Tuning a minibinder against the CheD deamidase

An asparagine stands at the head of a run of mostly hydrophobic loop residues on our target, the probable chemoreceptor glutamine deamidase CheD from Alteromonadaceae bacterium 2753L.S.0a.02. This stretch and the helix beside it face a 69-residue minibinder. All structures and binding changes described here are computed predictions, not observations.

Target sequence: MQHTEHSIYLQPGEFHFTTAAATQIHTLLGSCVAISLWHPERKIGGLCHFALPRNPKPNETALNGRYGDDSIKLFKHAVIKCGTSMHEYQAKIFGGGNIQGGKTVSVSTNGVALSPSIGERNSAAALSYLLQENVPVLVAHVGEFGYRKLIFDVTTGCVWVKFTAMPATKNIDNLTGRA

Starting binder: MTEEELARRIVRQLAGALRHAKSSERTREFFVRVAREQMADKSEAGKRRLDELLEELLAQIDREPPRKS

Modelled complex:
């Protein structure tokens, strides 16, 4: 039998779940979030890449992987089709970075958040959905200022991540320098 | 499912991620905040129970030696 790796590259909104050995799933994340799901005994799994936390117009017959809630539903359908349940899988979460030019506000310690970044909202949604589905979360590599390149090796369940920092812009000087 | 059972399940689900984030207090705070949100509609006793379990886990993690794998 040949030992041929094949690579799948996920774009925003795409979803891939495979039972095929020797599969590597690649993706690149700014503020988007990827969730890897891996079955440690069957050595199967998948990756999603969502851009927004929740579908404003949910449609069970037309799931859209650009949304976090629909991405969880895509996972649920895939694991059921394999004869498994979500709780048998291990999850890892990646992405949700803050990138240059995005609207970013600090969350006050008084609990008033004016506008959490989309990366923060995506990261929180991913974690919340996985907790609701009784899925253990082994790793979360989220947030910061920059982007991530991922390789999910479905054979081993390992995810290689490279974080590249992108410092926030200095637009704050105009707001604070007028004192 | 009782509030005790829910709190224990949440902590169990997060144990790996919290260990992975051992050196990142900001990431730990993020996990704790989202965990608390899962019990926002529960009793104050249930919420305190979750906080106790998270604190116990974080203390245990802080006592563990660094991992190689």
């Amino acid at each position: 039998m040949q030992h041929t790796e094949h690579s799948i590259y996920l774009q925003p909104g795409e979803f891939h779940f495979t039972t095929a050995a020797a599969t590597q799933i690649h993706t690149l994340l700014g503020s988007c979030v990827a969730i890897s799901l891996w079955h440690p005994e069957r050595k199967i799994g998948g990756l999603c890449h969502f851009a927004l936390p929740r579908n404003p117009k949910p449609n069970e017959t037309a799931l859209n992987g650009r949304y976090g809630d629909d991405s969880i539903k895509l996972f649920k359908h895939a694991v059921i089709k394999c004869g498994t349940s979500m709780h048998e899988y291990q999850a890892k979460i990646f992405g949700g970075g803050n990138i240059q030019g995005g609207k970013t506000v600090s969350v006050s310690t008084n609990g008033v958040a004016l506008s959490p970044s989309i990366g923060e909202r995506n990261s929180a949604a991913a974690l919340s959905y996985l907790l609701q589905e009784n899925v253990p979360v082994l790793v979360a590599h989220v947030g910061e200022f920059g982007y991530r390149k991922l390789i999910f090796d479905v054979t081993t369940g390992c995810v290689w991540v490279k974080f590249t920092a992108m410092p926030a812009t200095k637009n704050i000087d105009n707001l604070t320098g007028r004192a | 499912m009782t509030e005790e059972e829910l709190a224990r399940r949440i902590v169990r689900q997060l144990a790996g991620a919290l260990r992975h984030a051992k050196s990142s207090e900001r990431t730990r705070e993020f996990f704790v905040r989202v965990a608390r949100e899962q019990m926002a509609d529960k009793s104050e006793a249930g919420k305190r129970r979750l906080d106790e379990l998270l604190e116990e886990l974080l203390a245990q993690i802080d006592r563990e030696p660094p991992r190689k794998s």

The binder's first helix presents Arg9, Gln13, Leu14, Ala17 and His20, mostly to the target stretch that begins at Asn134. Its second helix lays Phe30, Phe31, Val34 and Gln38 against the target helix around Leu127. Each candidate carries one substitution in the binder and is compared with the template, the best design so far.

Arg9Ala likely disfavors complex formation. The arginine, on the first helix, rests against target Asn134, whereas alanine keeps no steady contact, presumably for lack of reach. Binder Gln13 also loses a hydrogen bond to the backbone of target Leu130.

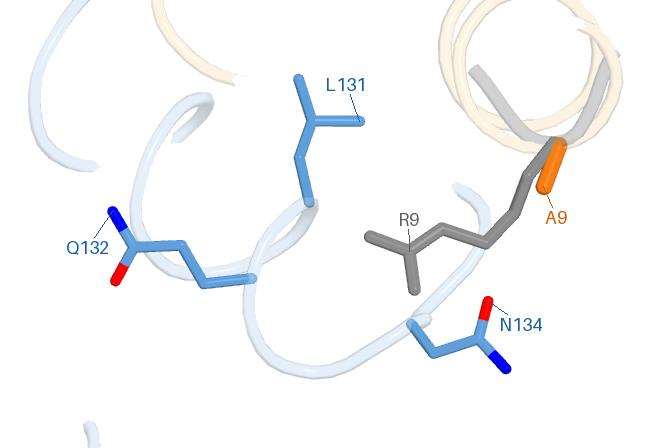
Arg9Ala near target Leu131, Gln132 and Asn134, with the old side chain gray, the new one orange and target residues blue. Throughout, dashed lines are the polar contacts of just the one model drawn; some don't hold up in repeat predictions, and the text doesn't count them.

Relative to the template, Arg9Asn seems to disfavor complex formation. Asparagine is polar but much shorter than arginine, and it only grazes target Asn134. Polarity alone apparently cannot replace the long side chain, so Arg9 stays.

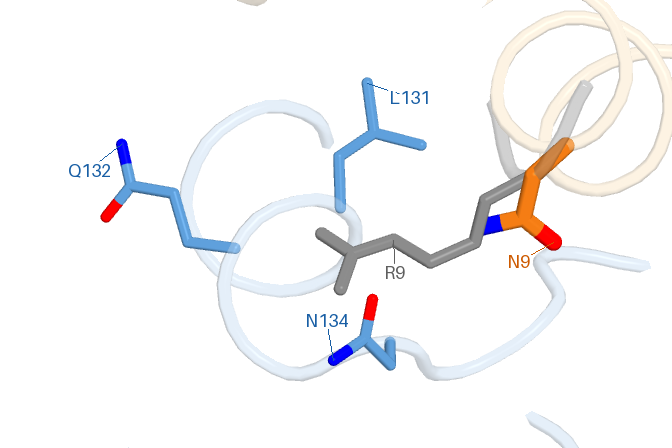
Arg9Asn near target Leu131, Gln132 and Asn134.

The binder bearing His20Tyr is predicted to stick about as well as the template. Histidine, late in the first helix, touches target Val139, and the larger ring extends to target Ala140 and His141. The broader contact brings no clear benefit.

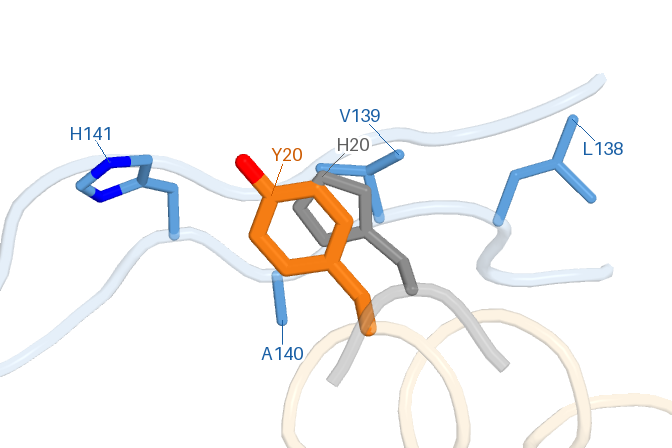
His20Tyr beside target Leu138, Val139, Ala140 and His141.

For His20Asn, computed binding is on par with that of the template. Asparagine retains the contact with target Val139 and adds a hydrogen bond to the backbone of target Leu138. The position appears tolerant of size, and histidine is kept.

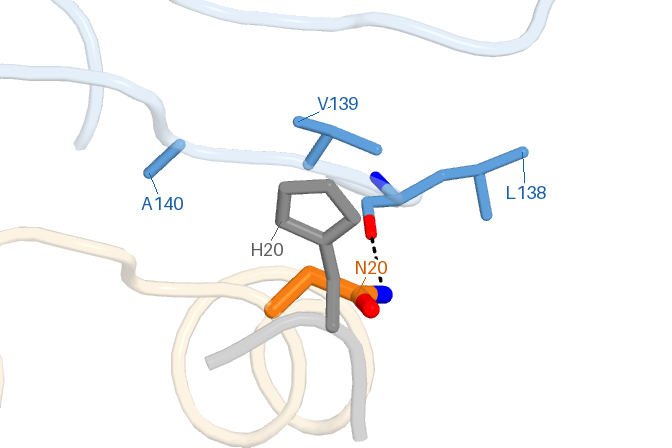
His20Asn beside target Leu138, Val139 and Ala140.

Under Ala17Val, the predicted affinity drops sharply. Alanine nestles against target Val137, with backbone hydrogen bonds to that residue and Leu138. Valine touches target Val137 and Val139 but loses those bonds, probably because its branched side chain holds the two backbones apart.

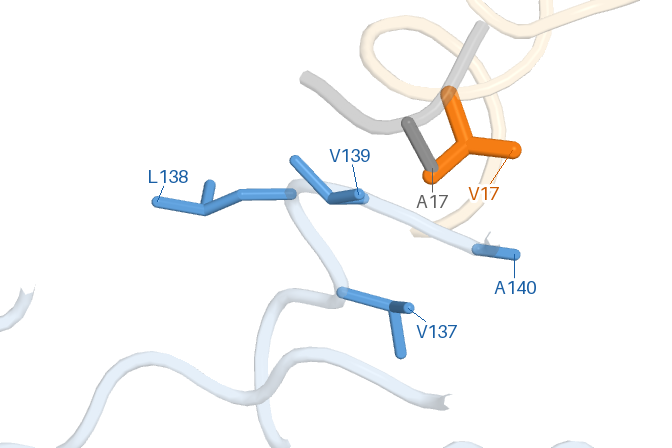
Ala17Val against target Val137, Leu138, Val139 and Ala140.

Ala17Ile likely disfavors complex formation by a wide margin. The backbone bonds again disappear, and the binder shifts so that isoleucine meets target Leu127 and Ala140. New hydrogen bonds elsewhere do not compensate. Even on a hydrophobic surface, a larger hydrophobic residue can be costly where the chains approach closely.

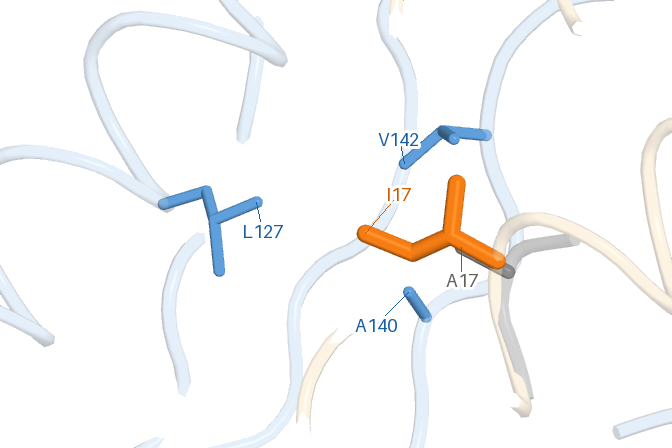
Ala17Ile with target Leu127, Ala140 and Val142, the old binder laid onto the new pose.

Relative to the template, Gln13Asn seems to favor complex formation. Glutamine, in the first helix, hydrogen-bonds to the backbone of target Leu130, Leu131 and Val135. Asparagine trades these bonds for one to target Asn134, while staying against target Val135 and Pro136 and keeping the backbone bond to Val137. The shorter amide may fit this loop more comfortably. This candidate becomes the template.

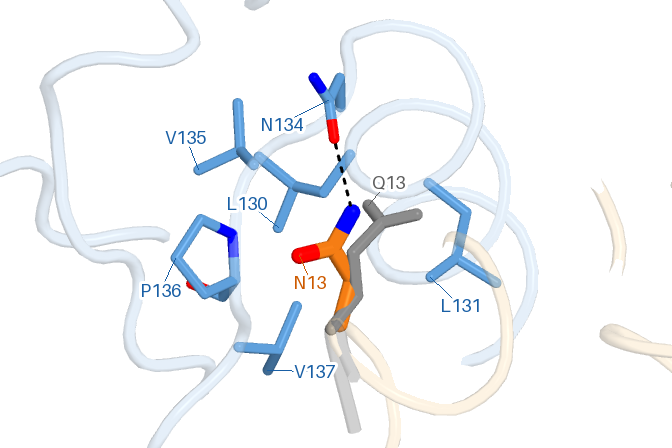
Gln13Asn among target Leu130, Leu131, Asn134, Val135, Pro136 and Val137.

The binder bearing Leu14Ala is expected to stick far worse than the template. Leucine reaches from the first helix to target Leu127 and Leu131, and alanine holds neither. The binder shifts, and its Asn13 loses the bond to target Asn134. Hydrophobic bulk here probably anchors the helix.

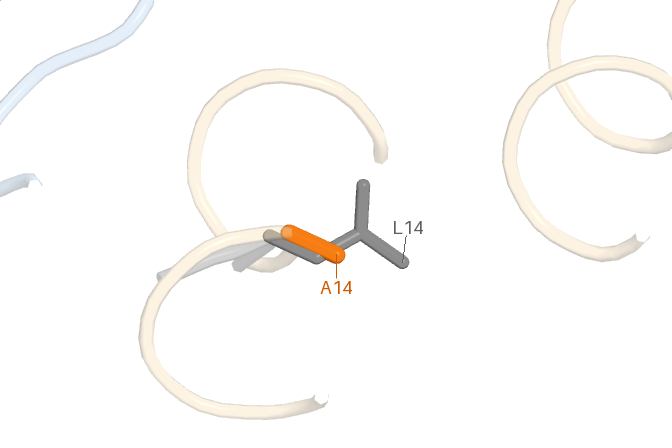
Leu14Ala, with the old binder laid onto the new pose and no target residue near enough to show.

With Arg9Tyr, modelled binding is much weaker than that of the template. Tyrosine keeps the contact with target Asn134 and even forms a hydrogen bond to it, so the contacts do not explain the loss. A rigid, neutral ring may be a poor substitute for a flexible, charged chain.

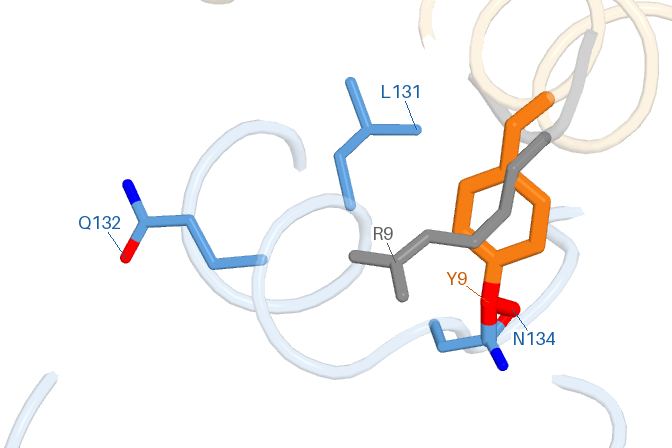
Arg9Tyr near target Leu131, Gln132 and Asn134.

Under Thr27Ile, the predicted affinity moves upward. Threonine, on the second helix, only brushes target Val142, while isoleucine sits firmly against it. Binder Arg26 also gains contacts with target Ala113 and Glu120 and a hydrogen bond to the backbone of Ser115. Replacing a hydroxyl with hydrocarbon plausibly suits the valine and settles this end of the helix. The new template is Gln13Asn/Thr27Ile.

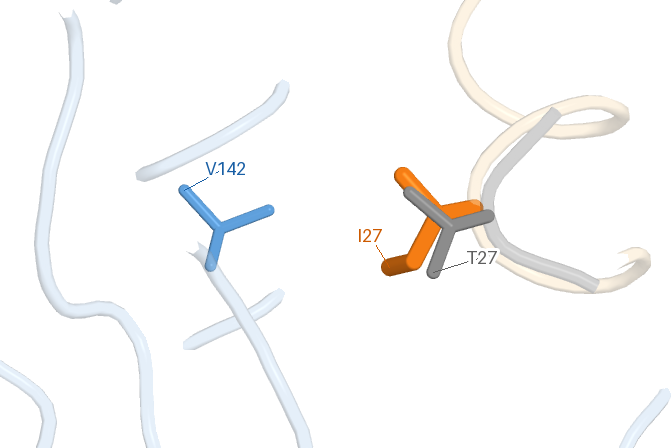
Thr27Ile beside target Val142.

Ser23Gln likely leaves complex formation essentially unaffected. Neither side chain makes steady contact with the target from this binder loop. Binder Arg26 lets go of target Ala113 at no evident cost, and serine stays.

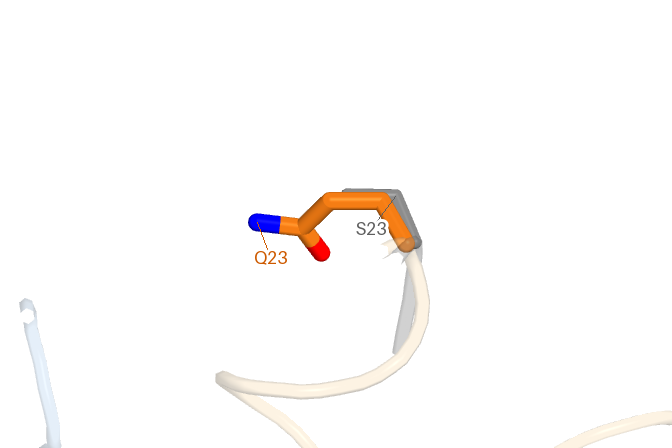
Ser23Gln, with no target residue near enough to show.

Relative to the template, Gly16Pro seems to make little difference to complex formation. Glycine, in the first helix, lies at the fringe of target Val137 and Leu138, and proline presses against Leu138. Meanwhile, binder His20 loses its hold on target Ala140 and His141. Gains and losses may cancel, and glycine is retained.

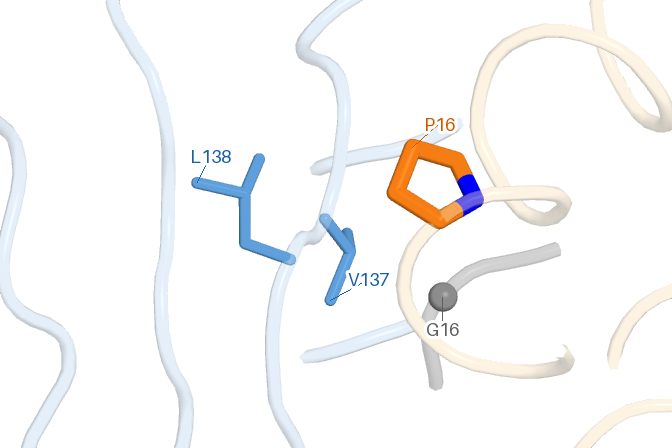
Gly16Pro beside target Val137 and Leu138.

The binder bearing Leu18Phe is predicted to stick worse than the template. Neither residue steadily touches the target, but binder Asn13 rearranges, losing its bond to target Asn134 and its contact with Val135. The larger ring may disturb how the first helix sits, an indirect effect that leaves leucine preferred.

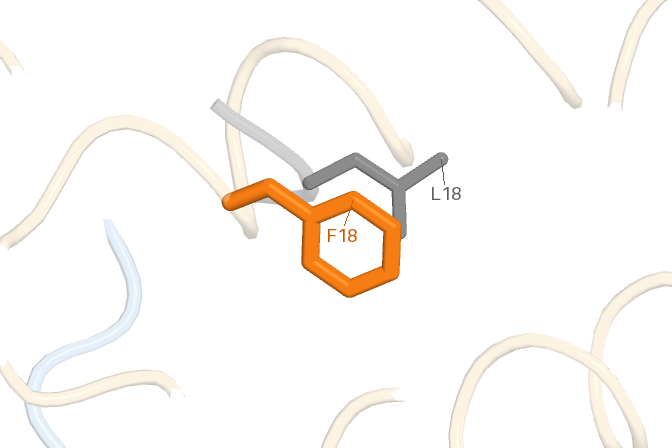
Leu18Phe, with no target residue near enough to show.

For Glu44Pro, computed binding is about level with that of the template. The position lies on the third helix, and neither residue engages the target. Binder Arg26 loses its bond to the backbone of target Ser115 without a clear penalty. The template is unchanged.

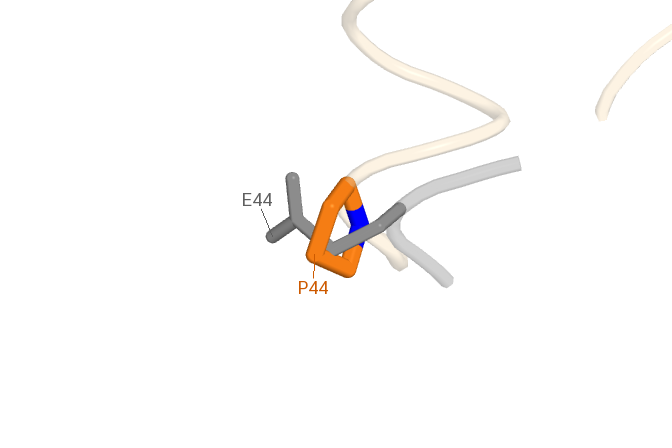
Glu44Pro, with no target residue near enough to show.

Under Asn13Ala, the predicted affinity falls steeply. Alanine preserves the backbone bond to target Val137 but loses the hydrogen bond to Asn134 and the contacts with Val135 and Pro136. Binder His20 and Arg26 also lose some of their hold. The advantage of asparagine over glutamine therefore seems to need the amide side chain as well as the smaller size.

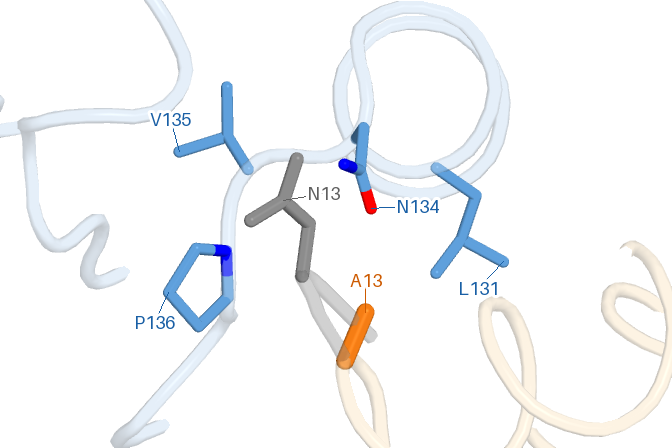
Asn13Ala near target Leu131, Asn134, Val135 and Pro136.

Leu14Ile likely leaves complex formation much as it is. In the current template, leucine contacts target Leu127, and isoleucine reaches both Leu127 and Leu131. Unlike alanine, it preserves the hydrophobic bulk, which appears to matter more than the branching. Leucine stays.

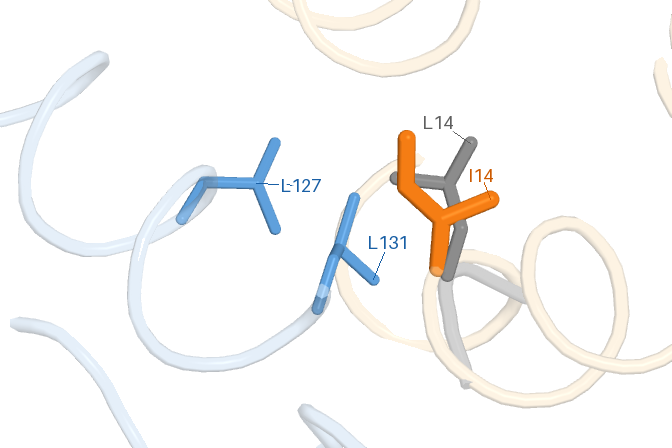
Leu14Ile against target Leu127 and Leu131.

Relative to the template, Arg9Leu seems to disfavor complex formation. Leucine still lies against target Asn134, but binder His20 and Arg26 lose contacts farther along the interface. Every replacement tried here removes a long, positively charged side chain, so length or charge may matter, though these candidates cannot separate the two.

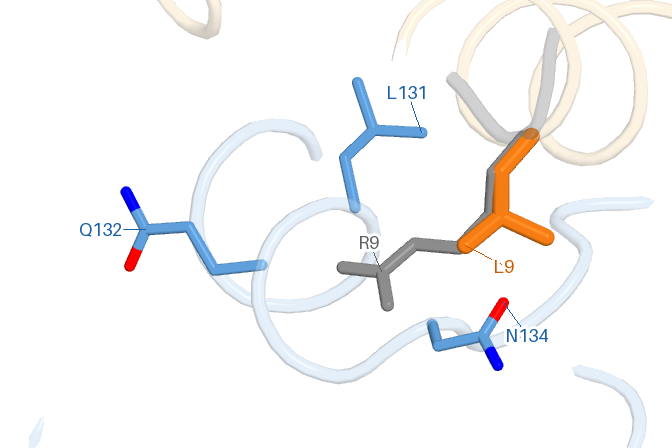
Arg9Leu near target Leu131, Gln132 and Asn134.

The best design overall is Gln13Asn/Thr27Ile, which is predicted to bind better than the starting binder and has a confidently modelled interface.

Final binder: MTEEELARRIVRNLAGALRHAKSSERIREFFVRVAREQMADKSEAGKRRLDELLEELLAQIDREPPRKS

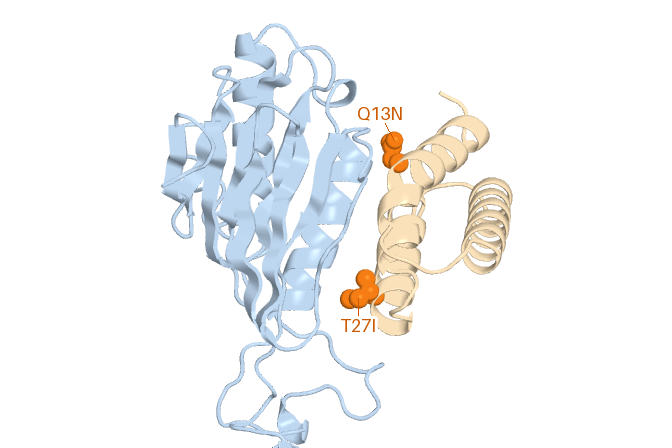
The final complex, with the target pale blue, the binder pale orange and the side chains that differ from the start as orange spheres.

Along the target loop, the predictions favor arginine at binder position 9 and the short amide of asparagine at 13, both meeting target Asn134. They favor alanine at 17, small enough to allow backbone hydrogen bonding with target Val137. Hydrophobic bulk is preferred where there is room for it: leucine or isoleucine at binder position 14 against target Leu127, and isoleucine at 27 against target Val142.

Binder Phe30, Phe31, Val34 and Gln38 cover the target helix, and binder Arg26 forms a salt bridge with target Glu120, but these positions are not varied, so their preferences remain open. Binder positions 16, 20, 23 and 44 tolerate the substitutions tried. The predictions argue against branched side chains at 17, trimming 13 or 14 to alanine, phenylalanine at 18 and giving up Arg9, even for a residue that adds a hydrogen bond.